User: The target is an Hpt domain-containing protein from an unclassified Arthrobacter, and the binder is a nanobody.

Target sequence: MYRTNRSVLPLILSPQDRVPLIDQDTLMALADQLENPSAVKAFILDFIHVWDERFIRLADTVSRRDHAAAMEAVLSVRTSSMMVGAARLASLASALEESIQLNDPIKAADILPIVEACGIQTIRELALCSESVLG

Starting nanobody: EVQLLESGGGLVQPGGSLRLSCAASGRTFNSLLLAWFRQAPGKERELVSEIARFGSTAYADSVKGRFTISRDNSKNTLYLQMNSLKPEDTAVYYCNALVIDYGGASEYWGQGTLVTVSS

Backbone model:
């Protein structure tokens, strides 16, 4: 599905490559706010379990060029990512959101595989992090 | 429990191809995040590729366009098709499964299969 021609993507990604995959301070703040370690773990695990479906919906709405649905899908990715401390994924989602807002479907399609790869790395790190932090 | 058994490693010339397989037992693949890692002599183990429950994939930059990860849920088997192999791909390749449920995450590793790329 995704194309190999990505001449624009390296320029867009350089600042985002320096954003940490997971922001531990955000995870600590969530733990403080919820006052229940089991609730934090459950929240993180829910994010992980939903990720594939959330990404598939994002990719589908972008490929169909359904602007309203694509905006809803990318905002869902960005917001949920911010809440679990997935800082790099949230940053990439913001870049994708901008391309959708500007009605630039070529740029949106170029960013999607980067979001996909980051999302998979994120759920792996969150799963392992949730065992370490809450265990 | 998940038990993982890799196969398909061997000696191959540069430019050649190999297909690695990982047979899983114990749980259905539908509940697993699956991956291939590799460890070259004197180096740290690194992620090569991973595939999520519904088929989303990710690849290390060094293997993009040459390697293809896939899963066959009916056979509980993970594959790595490796094309255009280079001496730098020489490593022990490990199958990895991450089981994620409400009790948390459990990580499982295979014993590894050696891939040697040499002329």
């Amino acid at each position: 599905m995704y194309r190999t021609n990505r001449s624009v993507l390296p320029l867009i990604l350089s600042p985002q490559d320096r954003v940490p995959l997971i922001d531990q301070d955000t995870l600590m703040a969530l733990a403080d706010q919820l006052e229940n370690p089991s609730a934090v773990k459950a929240f993180i695990l829910d994010f992980i379990h939903v990720w594939d479906e959330r990404f598939i919906r994002l990719a589908d709405t972008v490929s169909r060029r359904d602007h309203a649905a694509a905006m809803e899908a990318v905002l869902s990715v960005r917001t949920s990512s911010m809440m679990v401390g997935a800082a790099r994924l949230a940053s990439l989602a913001s870049a994708l959101e901008e391309s959708i807002q500007l009605n630039d479907p070529i740029k949106a399609a170029d960013i999607l595989p980067i979001v996909e790869a980051c999302g998979i790395q994120t759920i792996r790190e969150l799963a392992l992090c949730s065992e370490s932090v809450l265990g | 429990e998940v038990q993982l058994l890799e196969s398909g490693g061997g000696l191959v010339q540069p430019g050649g191809s190999l297909r690695l397989s990982c047979a899983a037992s114990g749980r259905t693949f539908n509940s697993l995040l699956l991956a291939w890692f590799r460890q070259a002599p004197g180096k740290e183990r690194e992620l090569v590729s991973e595939i999520a429950r519904f088929g989303s994939t990710a690849y290390a930059d060094s293997v993009k366009g040459r390697f293809t990860i896939s899963r066959d849920n009916s056979k509980n088997t993970l594959y790595l098709q490796m094309n255009s192999l280079k001496p730098e791909d020489t490593a022990v390749y490990y199958c990895n499964a991450l089981v994620i449920d409400y009790g948390g995450a459990s990580e499982y590793w295979g014993q590894g299969t050696l891939v040697t790329v040499s002329s």

How does the starting design sit?

Advisor: All structures and outcomes here are computed predictions, with no binding measured. Numbering runs sequentially along each chain, without an antibody scheme.

The nanobody lies across target helices. Its Leu33, Phe37, Glu50, Asn96, Leu98 and Glu107 surround target Arg124. CDR2 reaches from target Asp52 to Glu116 and Ile120, while CDR3 extends over target Ile48, Ala127 and Glu131.

User: Binder Ala58 rests against target Ala117 and Ile120. Does A58K improve complementarity at the interface?

Advisor: No, predicted binding worsens greatly, and no reliable pose emerges. A long, charged lysine probably fits poorly against this nonpolar patch.

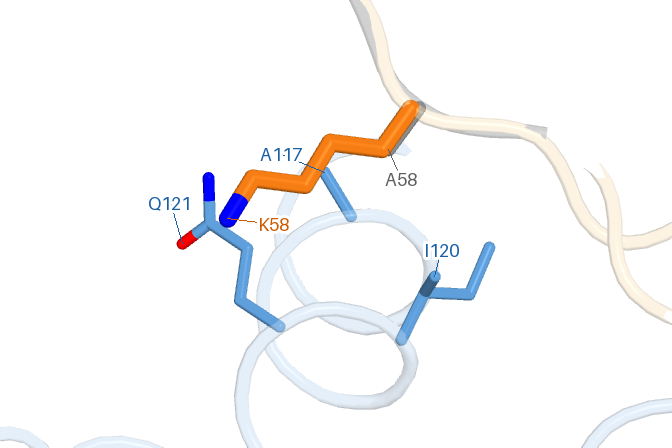
A58K overlaid on the earlier pose, with the old side chain gray, the new one orange, and target Ala117, Ile120 and Gln121 blue. Here and below, any dashes link polar atoms that lie close in one sampled model; a bond that most other predictions lack is treated as absent in the text.

User: Binder Glu50 touches target Ile120 and forms a salt bridge with Arg124. Is the E50W variant a stronger binder?

Advisor: No, it is predicted to be far weaker and cannot be placed with confidence. Tryptophan removes a charge partner for the arginine and adds bulk, and either could be responsible.

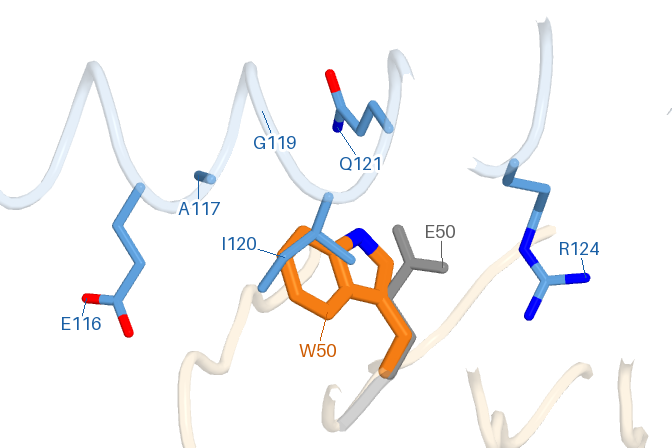
E50W on the earlier pose, near target Ala117, Ile120 and Arg124.

User: Binder Thr57 hydrogen-bonds through its backbone to target Glu116, binder Leu98 and Glu107 meet target Arg124, and binder Gly104 grazes target Lys41, Leu45 and Glu131. What is expected of T57S/L98F/G104L/E107Q?

Advisor: Binding is likely much impaired, with no dependable pose. Crowding target Arg124 while removing its salt bridge to binder Glu107 could explain this, but the trial isolates no edit.

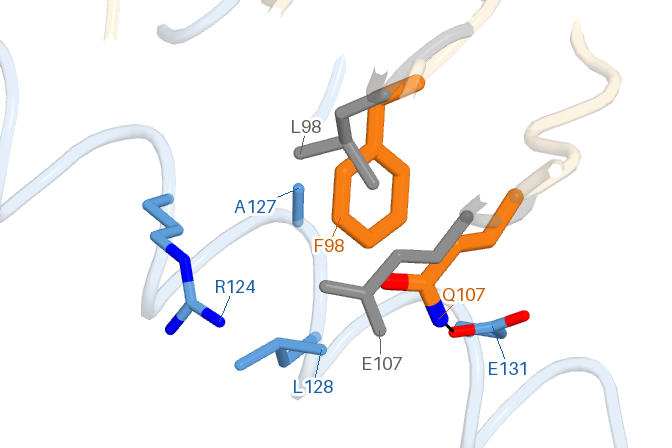
L98F and E107Q beside target Arg124, Ala127, Leu128 and Glu131.

User: Binder Leu33 lies against target Ile123 and Arg124, and binder Leu98 against that same arginine. Binder Arg53 bonds to target His49 and Asp52, and binder Phe54 covers target Asp52 and Glu53. Does L33F/R53E/F54L/L98V improve the fit?

Advisor: No, modelled binding worsens sharply and the placement becomes uncertain. R53E puts a negative charge near two target acids, one possible cause among several.

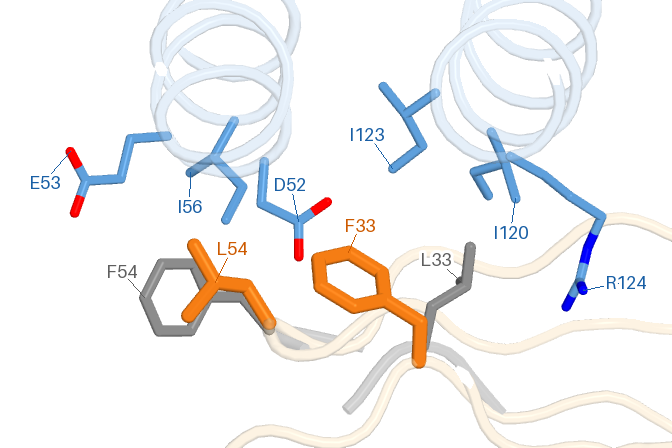
L33F and F54L on the earlier pose, with target Asp52, Glu53, Ile123 and Arg124.

User: Binder Leu33 and Asn96 contact target Arg124, binder Asp101 skims target Leu45 and His49, and binder Gly103 bonds through its backbone to target Lys41. Is L33M/N96R/D101L/G103A a stronger binder?

Advisor: No, it is computed to be much weaker, without a trustworthy pose. The new arginine may repel target Arg124, though the other edits could contribute.

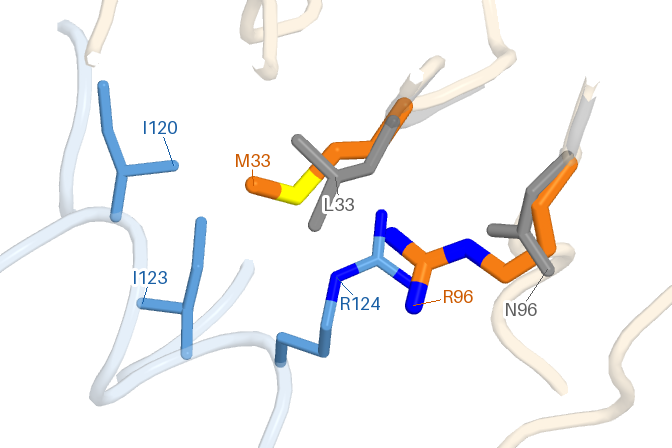
L33M and N96R on the earlier pose, with target Ile120, Ile123 and Arg124.

User: Binder Ala52 brushes target Asp52, binder Leu98 leans on target Arg124, and binder Gly103 and Gly104 lie by target Lys41. Report the expected outcome of A52G/L98H/G103N/G104A.

Advisor: Likely far poorer than the starting design, which remains the running best. With no secure pose, contacts cannot say whether the polar histidine or altered loop flexibility matters.

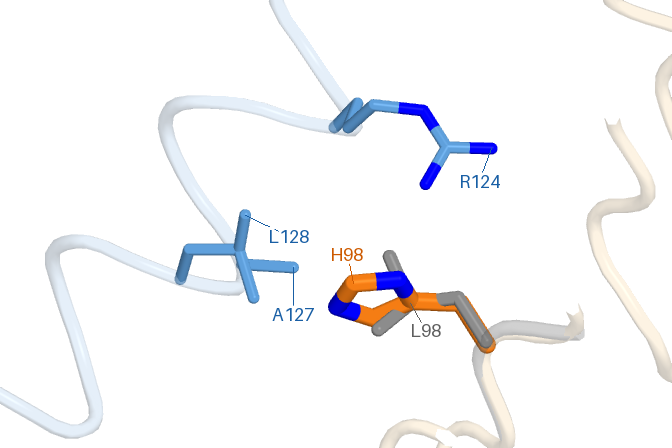
L98H on the earlier pose, with target Arg124, Ala127 and Leu128.

User: Binder Phe54 lies over target Asp52 and Glu53, with a backbone hydrogen bond to the aspartate. Does F54L alone improve complementarity?

Advisor: Yes, predicted binding improves greatly, and this becomes the running best. Leucine keeps the backbone bond and packs against target Asp52 and Ile56. Trading an acidic neighbour for a hydrophobic one plausibly helps, even though binder Ile100 leaves target His49 and binder Glu107 loses its salt bridge. The earlier group containing F54L hid this benefit.

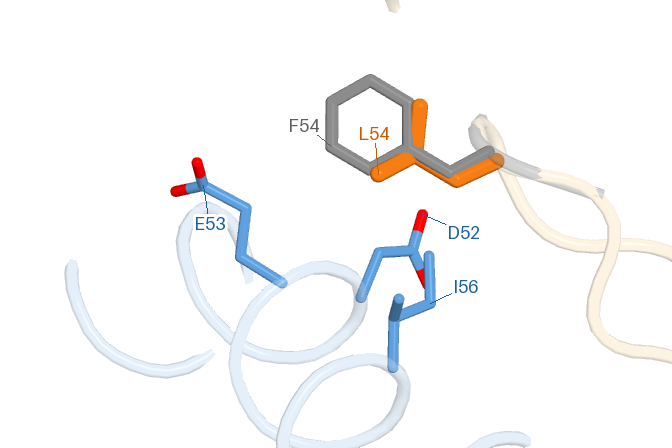
F54L with target Asp52, Glu53 and Ile56.

User: Binder Ser56 hydrogen-bonds to target Glu116 and nestles against it and Ile120. Is S56W a stronger binder?

Advisor: No, it is predicted to be far weaker, and its pose is unresolved. Tryptophan lacks the hydroxyl and is probably too large for the space.

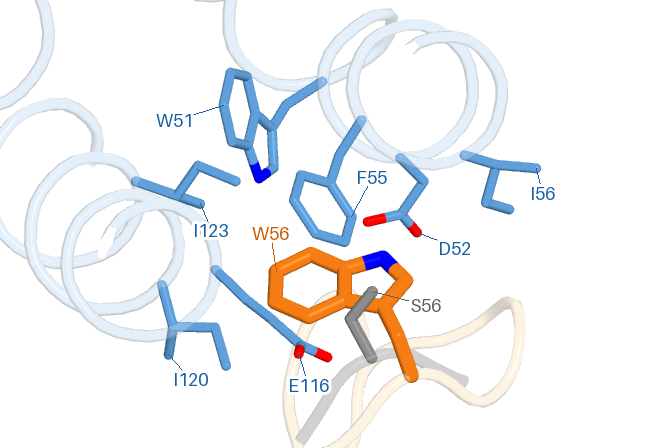
S56W among target Trp51, Phe55, Ile56, Glu116 and Ile120.

User: Binder Leu33 meets target Ile123 and Arg124, binder Arg53 and Leu54 make backbone bonds to target Asp52, and binder Ala105 contacts target Ala127 and Glu131. How should L33F/R53A/L54K/A105G compare with the running best?

Advisor: Binding is likely severely impaired, with no convincing placement. Lysine may forfeit the leucine's hydrophobic contact, or phenylalanine may crowd the helix, but neither is tested alone.

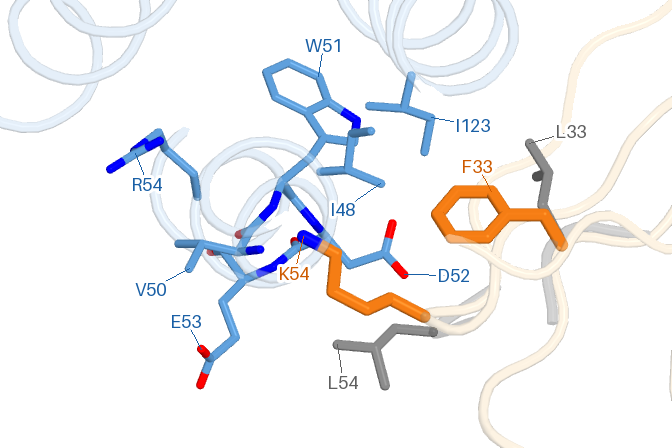
L54K and L33F on the earlier pose, with target Ile48, Asp52, Glu53 and Ile123.

User: Binder Tyr102 only grazes target Leu45. Does Y102R improve the interface?

Advisor: No, predicted binding is essentially unchanged, so the edit is not kept. Arginine finds no steady partner, suggesting that this position contributes little. Binder Glu107 regains its salt bridge to target Arg124 without evident benefit.

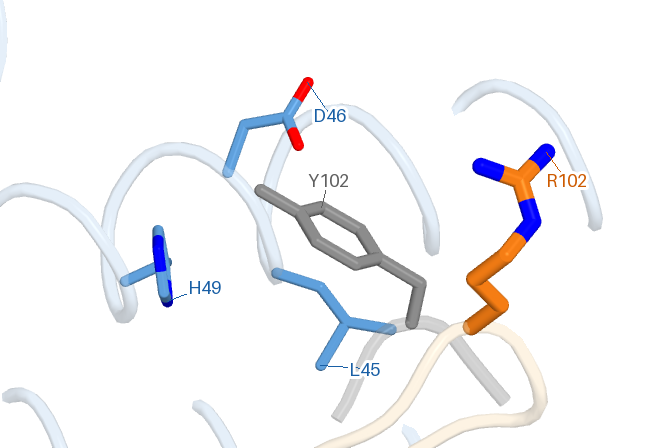
Y102R near target Leu45, Asp46 and His49.

User: Binder Tyr59 has no stable contact, while binder Asp101, Gly103 and Gly104 skim the target edge formed by Lys41, Leu45 and Glu131. Is Y59M/D101E/G103A/G104D a stronger binder?

Advisor: No, it is modelled as weaker. Binder Asp104 gains a salt bridge to target Lys41 but also sits near target Glu131, so repulsion may outweigh the gain. The other new residues touch lightly or not at all.

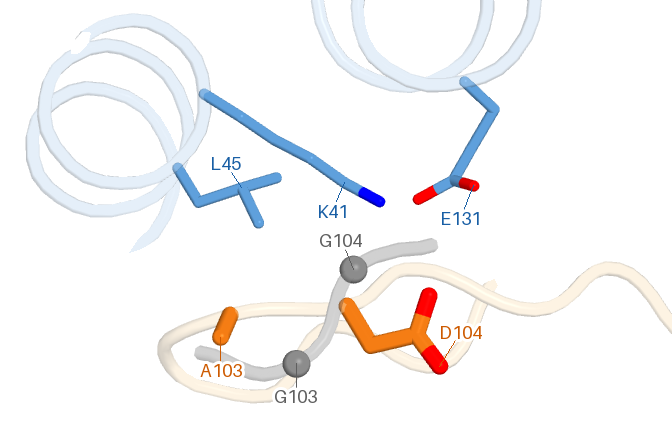
G104D and G103A with target Lys41, Leu45 and Glu131.

User: Binder Ala58 now rests on target Ala117, binder Tyr59 has no steady partner, and binder Tyr102 and Gly103 brush target Leu45 and Lys41, respectively. Report the expected outcome of A58F/Y59E/Y102P/G103P.

Advisor: Likely impaired relative to the running best. Phenylalanine reaches target Ala117, Ile120 and Gln121, and binder Glu107 recovers its salt bridge, but the pose shifts and binder Ala105 loses its packing against target Ala127. The bulky ring or the rigid prolines may displace the binder.

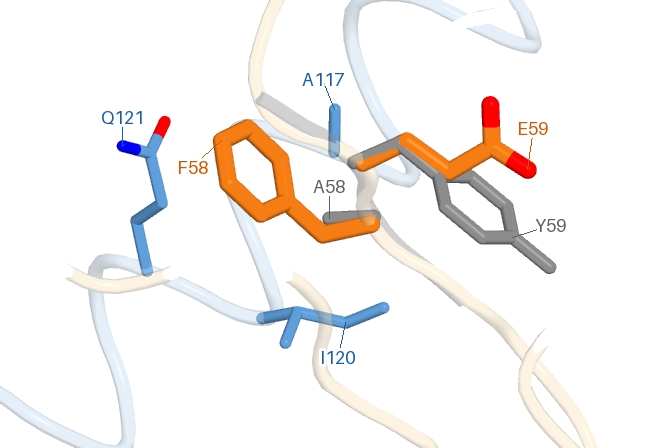
A58F and Y59E with target Ala117, Ile120 and Gln121.

User: Does Y102S improve on binder Tyr102 and its glancing contact with target Leu45?

Advisor: No, computed binding stays about level, and tyrosine is retained. Serine makes the same faint contact, and the binder's Glu107 salt bridge reappears. Three very different side chains behave alike, as expected at a peripheral position.

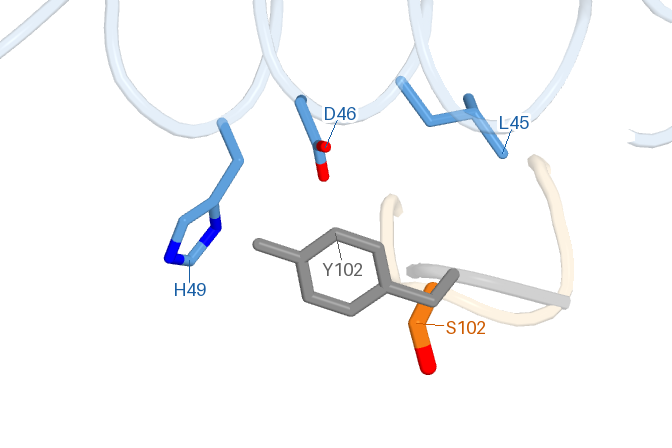
Y102S near target Leu45, Asp46 and His49.

User: Binder Leu32 has no steady contact, and binder Ala52 just reaches target Asp52 and Ile120. Binder Ile100 sits on target Ile48, and binder Tyr102 skims target Leu45. Is L32K/A52L/I100V/Y102R a stronger binder?

Advisor: Yes, it is predicted to be stronger, and all four edits enter the running best. Binder Lys32 forms a salt bridge with target Asp52, lies against Ile48, and hydrogen-bonds to the backbones of Ile48 and His49. Binder Leu52 presses against target Asp52 and Ile120, while the valine and arginine keep their predecessors' contacts.

The pose shifts: binder Leu33 gains target Ile120 and binder Glu107 regains its salt bridge, while binder Arg53 loses its bond to target Asp52 and binder Leu98 leaves target Arg124. The new contacts at binder positions 32 and 52 are plausible contributors, but no single edit can take the credit.

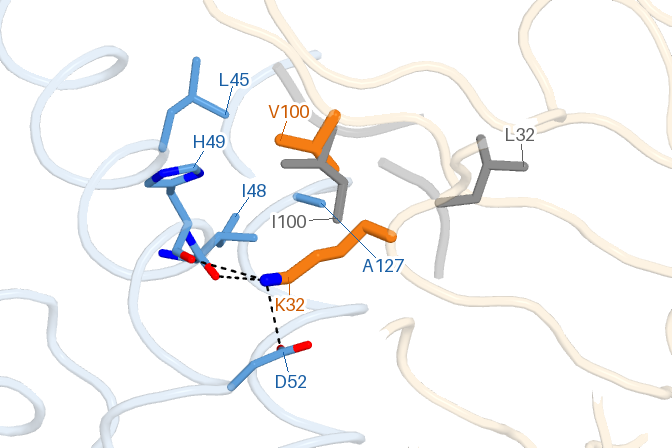
I100V and L32K with target Ile48, His49, Asp52 and Ala127.

User: Binder Ala105 touches target Ala127 and bonds through its backbone to Glu131. What is expected of A105G?

Advisor: Binding is likely comparable, so alanine stays. Glycine instead makes a backbone-to-backbone bond with target Ala127. Binder Leu98 gains target Arg124 and Leu128, and binder Lys32 trades its bond to target His49 for contact with Ile123. These exchanges may cancel out.

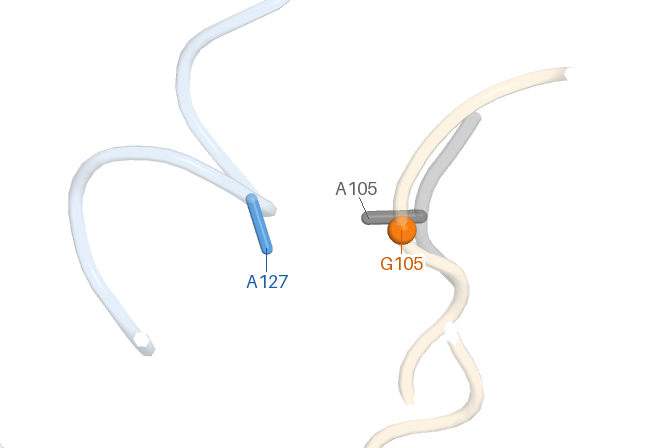
A105G by target Ala127, with the old binder laid onto the new pose.

User: Binder Lys32 pairs with target Asp52 and bonds to the backbones of Ile48 and His49. Does K32I improve complementarity?

Advisor: No, predicted binding is about the same, and lysine stays. Isoleucine keeps only the packing against target Ile48, while binder Arg53 recovers its bond to target Asp52 and binder Leu54 reaches target Glu53. The lysine's polar contacts therefore seem replaceable.

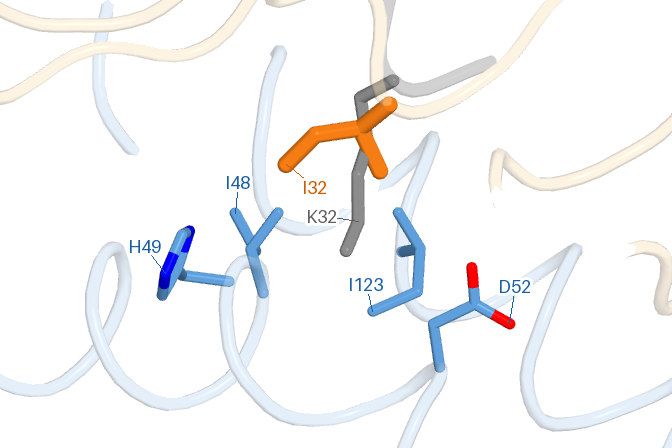
K32I with target Ile48, His49, Asp52 and Ile123.

User: Binder Leu33 is tucked against target Ile120 and Arg124. Is L33D a stronger binder?

Advisor: No, it is expected to be far weaker, and no credible pose results. Despite the nearby arginine, this site appears to need nonpolar packing, and burying a short, charged side chain is probably costly.

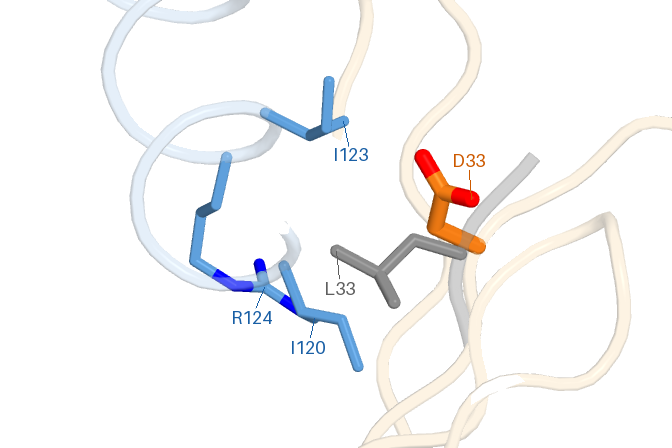
L33D on the earlier pose, with target Ile120, Ile123 and Arg124.

User: Binder Thr57 makes a backbone hydrogen bond to target Glu116. Report the expected outcome of T57S alone.

Advisor: Likely improved, and it becomes the running best. Serine keeps the same bond, while binder Leu54 loses its backbone bond to target Asp52. The contacts do not explain the gain.

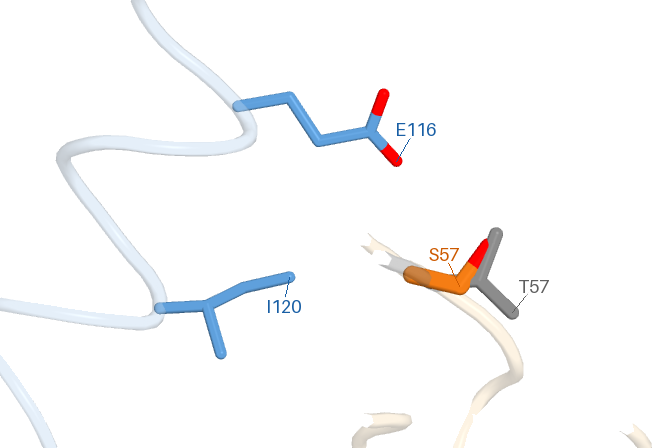
T57S with target Glu116 and Ile120.

User: Which design is best overall?

Advisor: The one carrying L32K/A52L/F54L/T57S/I100V/Y102R. It is predicted to bind far better than the start, with a confidently modelled interface.

Final sequence: EVQLLESGGGLVQPGGSLRLSCAASGRTFNSKLLAWFRQAPGKERELVSEILRLGSSAYADSVKGRFTISRDNSKNTLYLQMNSLKPEDTAVYYCNALVVDRGGASEYWGQGTLVTVSS

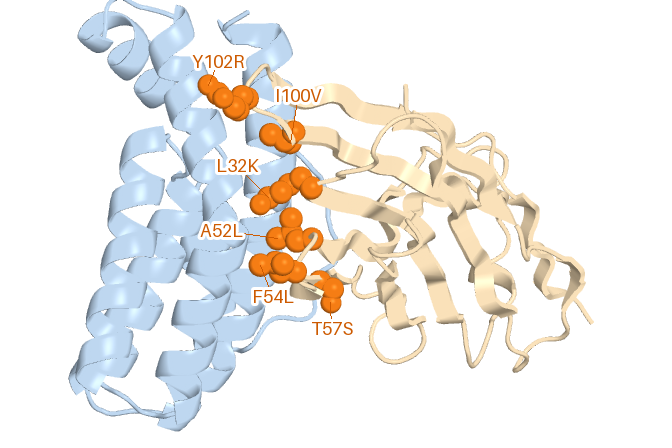
The whole final complex, with the target pale blue, the binder pale orange and the side chains that differ from the start as orange spheres.

User: What does this target want from a binder?

Advisor: The predictions favor enclosing target Arg124 with both nonpolar and polar partners: binder Leu33 and Phe37 for packing, Glu50 for a salt bridge and Asn96 for a hydrogen bond. The additional bridge from binder Glu107 comes and goes without tracking the outcome.

In CDR2, they favor leucine over phenylalanine at position 54, against target Asp52 and Ile56, which is the largest gain from a single edit. Small side chains, namely binder Ser56, Ser57 and Ala58, suit the helix at target Glu116 and Ala117. Binder Leu52 and Val100 pack against target Ile120 and Ile48, respectively, though they are supported only as part of a group. Binder position 32 accepts lysine or isoleucine, 105 accepts alanine or glycine, and 102 is permissive.

The predictions disfavor aspartate at binder position 33, tryptophan at 50 or 56, and lysine at 58. Every group that replaces binder Leu98, Gly103 or Gly104 also fares worse, so those residues are safer kept, although none is tested alone.